Engineer: The target is an HTH arsR-type domain-containing protein from Lactobacillaceae: MIMKTEMIDELEQIFKLLGNRTRLKIITLLREHTYNVKELVAALEMEQSAVSHQLKLLREAQLVQTTKRGRTVYYYLADSHILILLDNALIHMDHVRRHEECHD

The starting nanobody, numbered sequentially rather than by an antibody scheme, is: EVQLVESGGGVVQPGGSLRLSCAASGSIFSDNVMAWYRQAPGKQRELVALINSRGSPASADSVKGRFTISRVNAKDTVYLQMNSLRPEDTALYYCYMLNFSPGVLASYWGQGTLVTVSS

The two are predicted to dock like this:
Amino acid sequence: MIMKTEMIDELEQIFKLLGNRTRLKIITLLREHTYNVKELVAALEMEQSAVSHQLKLLREAQLVQTTKRGRTVYYYLADSHILILLDNALIHMDHVRRHEECHD
Amino acid sequence: EVQLVESGGGVVQPGGSLRLSCAASGSIFSDNVMAWYRQAPGKQRELVALINSRGSPASADSVKGRFTISRVNAKDTVYLQMNSLRPEDTALYYCYMLNFSPGVLASYWGQGTLVTVSS
């Protein structure tokens, strides 16, 4: 794989966004279904302005997209590749966890 | 890990009521979300309702005013009260948990319980 400098900067930005517990919770919920802001506020136990800010960051990085159903805006994951990335990370964490249990 | 077991599904006439239960067991952390999803034949799974660990609920627009989610944390059980049932509510209903903690972010699914609304 050949990586140009601008791709490395964009990749760094993506990982910085994913390195946030709140944004990981949002992505995990959106993996299962589309959500509107009220549903995410209830799930995250956060103020609506704080949830909207997190969604804006994810949308600007093209990690999530929106669709409108009636008067309500719903959020969904923009690309299946982010799900594959997260799945691989979770598989790795599961291997680490089992290894630590064996050494304990 | 966490195991989720649904119950309460069945056959009911339009306008009827059912109450679904989902009992959770295992390593359940205080910061979690429980939810009900449903999947009708030939359709994608959709969110029905969710409830956080403090009891704050949210329901999908399609069921708002008809379905009520609640939970009893002492029993690690979530309920879905389904009123004014319609044929389009026919689906396999799944319990879901997103389990949070400083070291855990994990999703769990139940096996599903079938709800059939037919005249």
């Amino acid at each position: 794989m050949i990586m140009k400098t601008e791709m490395i900067d964009e990749l760094e930005q993506i990982f910085k966004l994913l390195g946030n517990r709140t944004r990981l919770k949002i992505i995990t919920l959106l993996r299962e279904h589309t959500y509107n802001v009220k549903e995410l506020v209830a799930a995250l136990e956060m103020e609506q302005s704080a949830v909207s800010h997190q969604l804006k960051l994810l949308r600007e990085a093209q990690l999530v997209q929106t669709t409108k159903r009636g008067r309500t805006v719903y959020y969904y994951l923009a690309d299946s590749h982010i799900l594959i990335l997260l799945d691989n990370a979770l598989i790795h964490m599961d291997h680490v966890r089992r290894h630590e249990e064996c050494h304990d | 890990e966490v195991q989720l077991v649904e119950s309460g599904g069945g056959v009911v006439q339009p306008g009827g009521s059912l109450r679904l239960s989902c009992a959770a067991s295992g390593s359940i952390f205080s910061d979690n979300v429980m939810a009900w999803y449903r999947q009708a034949p030939g359709k994608q799974r959709e969110l029905v309702a969710l409830i956080n660990s403090r009891g704050s609920p949210a329901s999908a627009d399609s069921v708002k005013g008809r379905f009520t989610i609640s939970r009893v944390n002492a029993k690690d059980t979530v309920y879905l009260q389904m009123n004014s049932l319609r044929p389009e509510d026919t689906a396999l209903y799944y319990c879901y948990m997103l389990n949070f903690s400083p070291g855990v972010l994990a999703s769990y699914w139940g096996q599903g319980t079938l709800v059939t609304v037919s005249s």

All structures and binding outcomes here are computed predictions, and none is a measurement.

What does the binder substitution S107H do?

Analyst: S107, in CDR3, only grazes the target's T28 and E32. The variant ranks worse than the start. Histidine rests against target R31 and hydrogen-bonds to E32, while binder F100 gains a backbone hydrogen bond to target R21. These added contacts do not explain the decline.

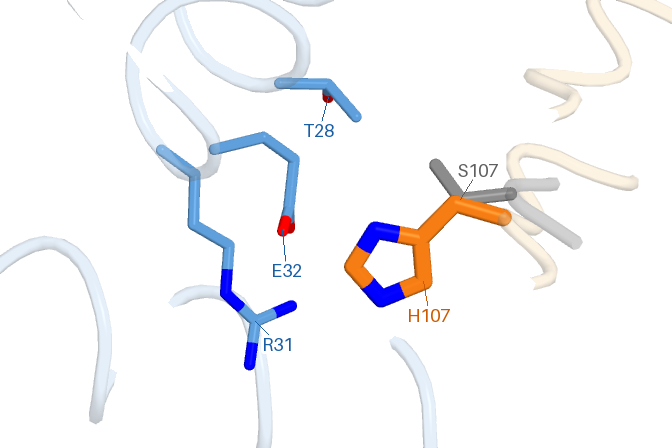
S107H, with the old side chain gray, the new one orange and target residues T28, R31 and E32 blue. Each close-up shows one of several predicted models, with close polar atoms joined by dashes; the discussion ignores those that don't recur across predictions.

Engineer: What about L98M/P102E, also in CDR3?

Analyst: L98 lies against target T28 and L29, and P102 just brushes target R21. Computed binding goes down. Methionine keeps the same partners, glutamate finds no lasting one, and binder S53 gains a backbone hydrogen bond to target E45. Both substitutions may add costly flexibility, but their effects cannot be separated.

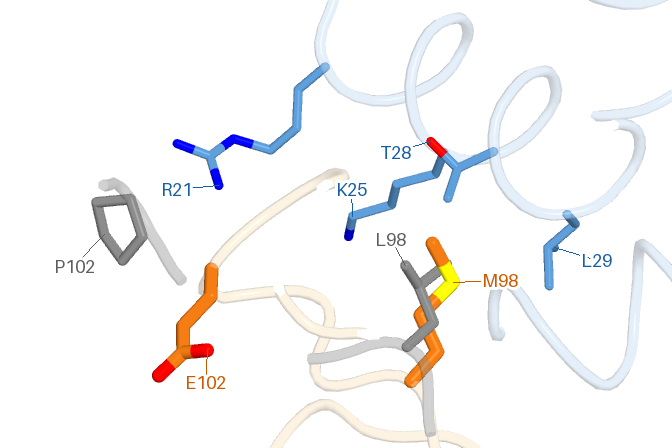
L98M/P102E beside target R21, K25, T28 and L29.

Engineer: And V33S/S107R?

Analyst: V33, in CDR1, touches target A43, while S107 skims target T28 and E32. This variant ranks far worse, with no reliable binding arrangement. Losing a hydrophobic contact or adding a long, charged side chain could each be responsible.

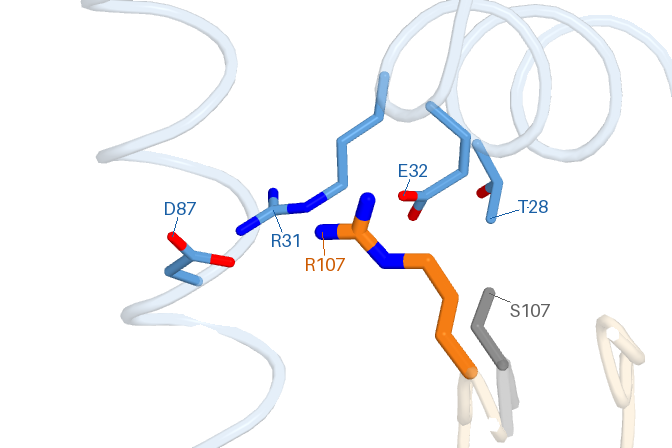
S107R laid onto the earlier pose, near target T28, R31, E32 and D87.

Engineer: How does L50V fare?

Analyst: L50, in CDR2, sits against target Y35, E39, A42 and A43. The modelled interface improves, and this variant becomes the template for further substitutions. Valine keeps the contacts with E39 and A43. A shorter hydrophobic side chain may fit this helix more comfortably.

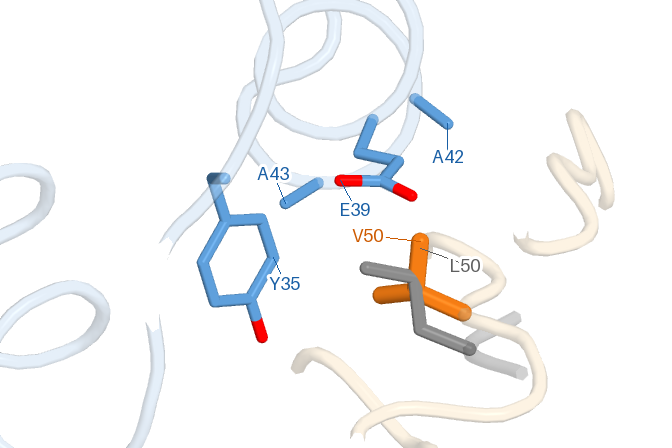
L50V facing target Y35, E39, A42 and A43.

Engineer: What happens with N52W/F100E?

Analyst: N52, in CDR2, hydrogen-bonds to the backbone of target A42 and touches A42, A43 and E45. F100, in CDR3, leans on target K25. Computed binding goes down sharply, and no dependable pose emerges. Tryptophan may be too bulky here, though the pair does not isolate it.

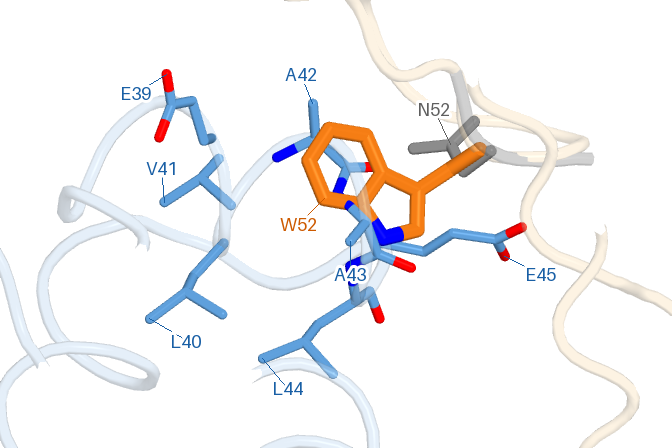
N52W laid onto the earlier pose, along target E39 through E45.

Engineer: And N52Y alone?

Analyst: It replaces the same asparagine beside target A42, A43 and E45. The variant ranks far worse and cannot be placed with confidence. This suggests that an aromatic ring has too little room so near the target's backbone.

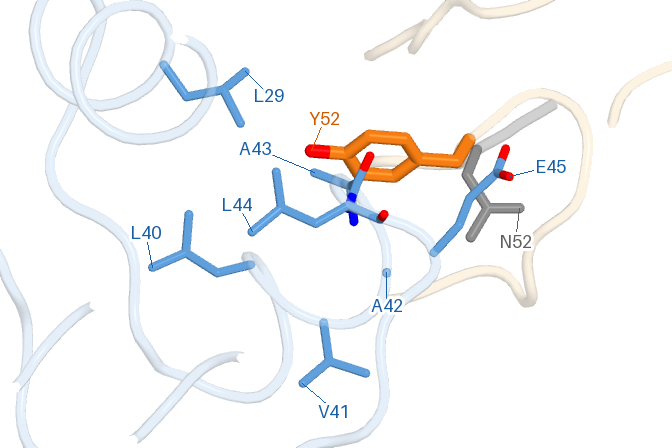
N52Y laid onto the earlier pose, near target A42, A43 and E45.

Engineer: What does F100Y do?

Analyst: F100 rests on target K25, and tyrosine adds a hydroxyl to its ring. The modelled interface deteriorates. Tyrosine still rests on K25, so the contacts offer no clear reason.

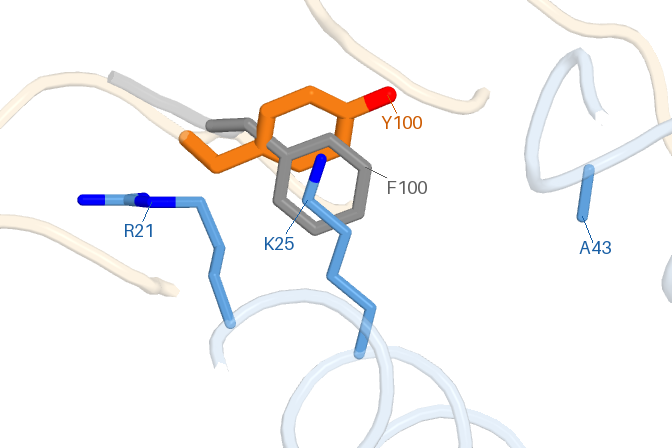
F100Y with target R21, K25 and A43.

Engineer: How about Y96N?

Analyst: Y96, at the base of CDR3, lies against target E32. Computed binding goes down. Asparagine makes no steady contact, and binder V50 and W109 lose touch with target A43 and E32, respectively. Binder L98 picks up E32, and binder F100 reaches target R21 and T28. The short amide probably cannot fill the ring's space, so its neighbours shift.

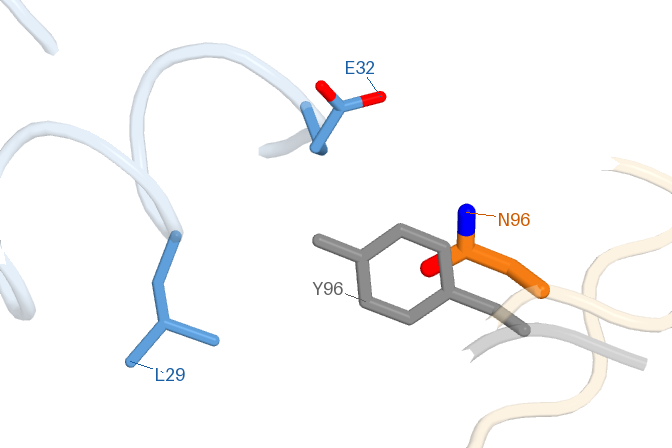
Y96N near target L29 and E32.

Engineer: What comes of N52S/F100D?

Analyst: N52 bonds to the backbone of target A42 and touches A43 and E45, while F100 contacts target K25. The pair ranks better and joins L50V in the template. S52 hydrogen-bonds to target E45, and D100 forms salt bridges with target R21 and K25. Elsewhere in the binder, S56 now touches E45, L105 touches K25 and the V104 backbone bonds to R21, although S53 loses its hydrogen bond to E45. Less bulk at 52 and complementary charge at 100 are plausible reasons, but neither earns the credit alone.

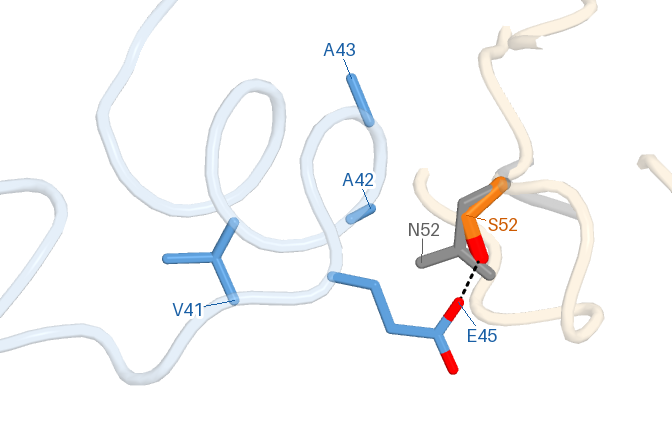
N52S beside target V41, A42, A43 and E45.

Engineer: What about S56F?

Analyst: S56, in CDR2, sits against target E45. This ranks worse than the template. Phenylalanine keeps the contact, but a large nonpolar ring is probably a poorer neighbour for a carboxylate than a small hydroxyl is.

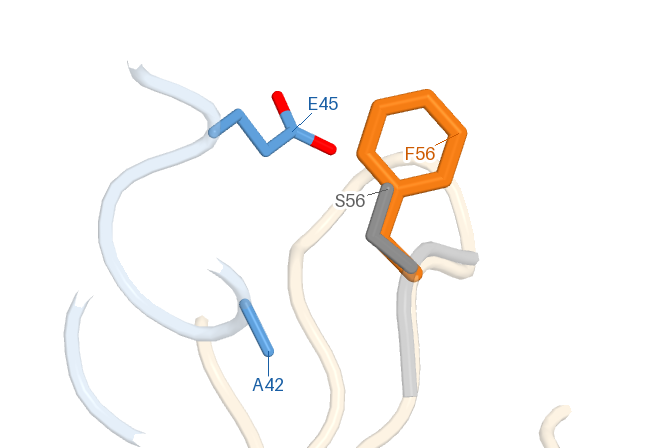
S56F near target A42 and E45.

Engineer: And R54Y/V104F?

Analyst: R54, in CDR2, lies along target E45 and forms a salt bridge with it. V104, in CDR3, hydrogen-bonds through its backbone to target R21. The modelled interface deteriorates greatly, leaving no trustworthy pose. The missing charge, the added bulk or both could be the cause.

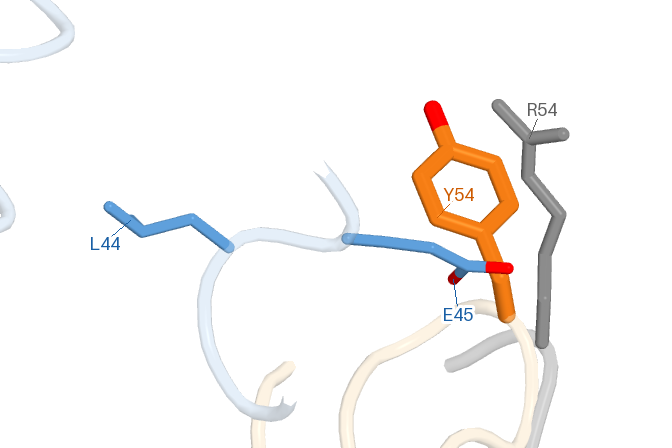
R54Y laid onto the earlier pose, by target L44 and E45.

Engineer: How does R54F do by itself?

Analyst: It replaces the same arginine, the partner of target E45. Computed binding again goes far down, with no reliable placement. Phenylalanine offers neither a positive charge nor a side-chain hydrogen bond, which E45 probably favors.

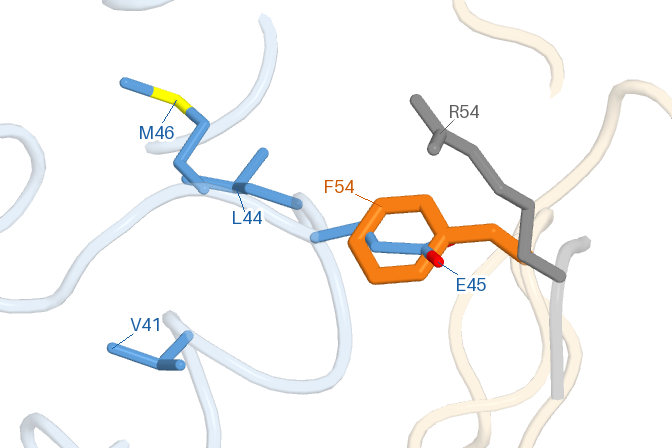
R54F laid onto the earlier pose, near target V41, L44, E45 and M46.

Engineer: And R54A?

Analyst: Here the arginine paired with target E45 gives way to a small residue. The variant ranks far worse. Alanine hardly reaches E45, and binder S56 and L105 lose their contacts with target E45 and K25, respectively. Since small and aromatic replacements both suffer, the lost salt bridge is a likelier explanation than crowding.

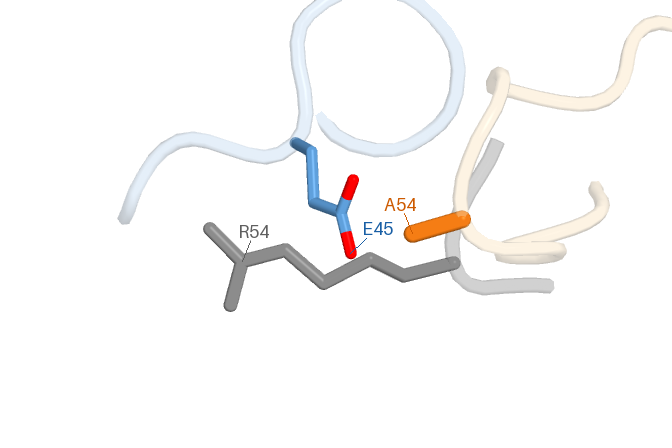
R54A opposite target E45.

Engineer: What does V104E do?

Analyst: V104 holds target R21 through a backbone hydrogen bond. Computed binding goes down steeply, and the pose becomes uncertain. A glutamate near an arginine might look attractive, but valine may be supporting the loop shape that presents the backbone. The contacts cannot confirm that.

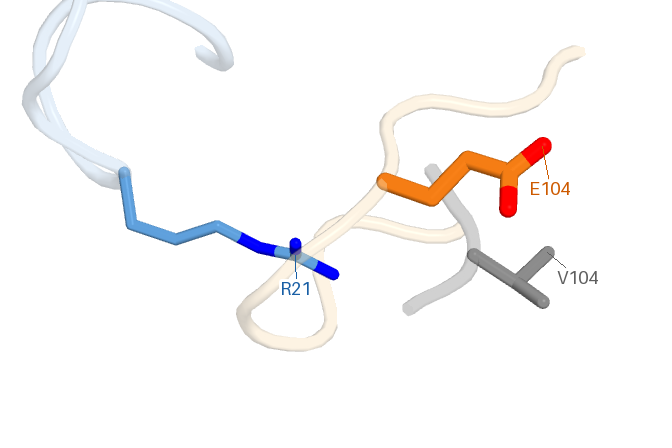
V104E laid onto the earlier pose, next to target R21.

Engineer: How about D100E/L105Y?

Analyst: D100 bridges target R21 and K25, and L105, also in CDR3, nestles against target L24 and K25. The pair ranks far worse, without a convincing bound arrangement. Both side chains grow, so crowding is plausible, but either could be at fault.

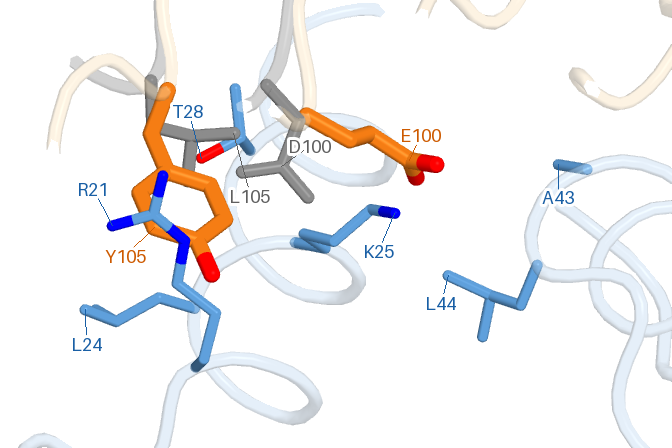
D100E/L105Y laid onto the earlier pose, near target R21, L24, K25 and T28.

Engineer: What happens with S52G?

Analyst: S52 touches target E45 and hydrogen-bonds to it. Computed binding goes up, making this the template. Glycine forms a backbone-to-backbone hydrogen bond with target A42. Binder S53 now bonds to E45 through both backbone and side chain, and binder R54 bonds to the E45 backbone. Removing the side chain probably lets CDR2 settle more closely around that glutamate.

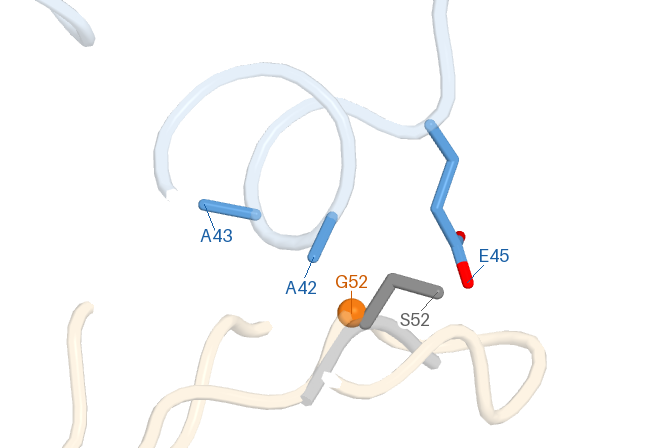
S52G with target A42, A43 and E45.

Engineer: And P57S?

Analyst: P57, in CDR2, makes only glancing contact with target A42. The variant ranks about the same, so the template keeps proline. Serine is just as peripheral, and binder S56 loses a hydrogen bond to target E45 at no evident cost.

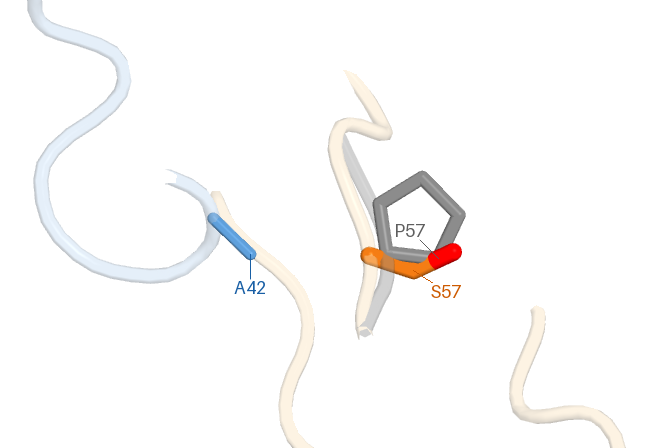
P57S near target A42.

Engineer: What does G52N do?

Analyst: G52 shares a backbone hydrogen bond with target A42, and asparagine is the starting residue here. The modelled interface deteriorates severely, with no dependable pose. Asparagine may obstruct the close approach of CDR2. Yet earlier designs accommodate it alongside F100, so its effect seems to depend on context, and F100D cannot be assumed to help alone.

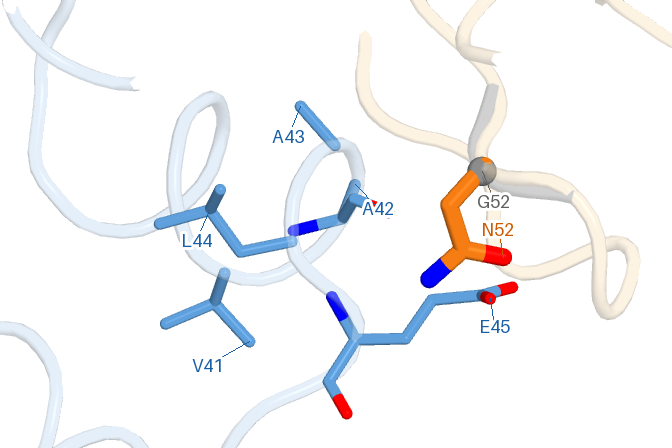
G52N laid onto the earlier pose, along target V41 through E45.

Engineer: Which design is best overall?

Analyst: The template carrying L50V/N52G/F100D, which ranks far better than the start and has a confidently predicted interface. Its sequence is: EVQLVESGGGVVQPGGSLRLSCAASGSIFSDNVMAWYRQAPGKQRELVAVIGSRGSPASADSVKGRFTISRVNAKDTVYLQMNSLRPEDTALYYCYMLNDSPGVLASYWGQGTLVTVSS

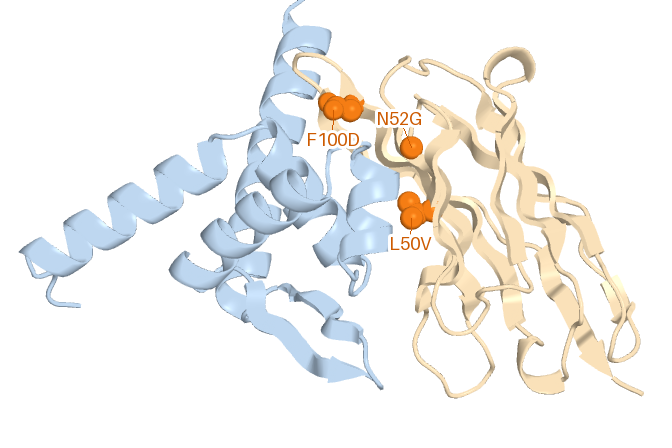
The whole final complex, with the target pale blue, the binder pale orange and the side chains that differ from the start as orange spheres.

Engineer: What does this target want from a binder?

Analyst: The predictions favor complementary charge at two sites, together with close hydrophobic packing. At target E45, they favor a CDR2 with glycine at 52, arginine at 54 and small polar neighbours, S53 and S56, that add hydrogen bonds. At target R21 and K25, the best design uses binder D100, favored in combination with serine or glycine at 52. Binder D31 also pairs with K25, and the backbones of binder S101 and V104 bond to R21.

For packing, the predictions prefer valine to leucine at binder position 50, against target Y35, E39 and A43. They retain binder V33 on target A43, the aromatic binder Y96 on target E32, and binder L98 and L105 along the target helix from L24 to L29. The binder's framework residues Y37, L47 and W109 cover the patch around target E32, H33 and Y35, though no variant tests them.

The predictions disfavor aromatic rings at 52 and 56, loss of the arginine at 54, asparagine at 96, tyrosine at 100, glutamate at 104 and histidine at 107. Against this target, they tend to reward a closer fit over added bulk, provided the charged partners stay in place.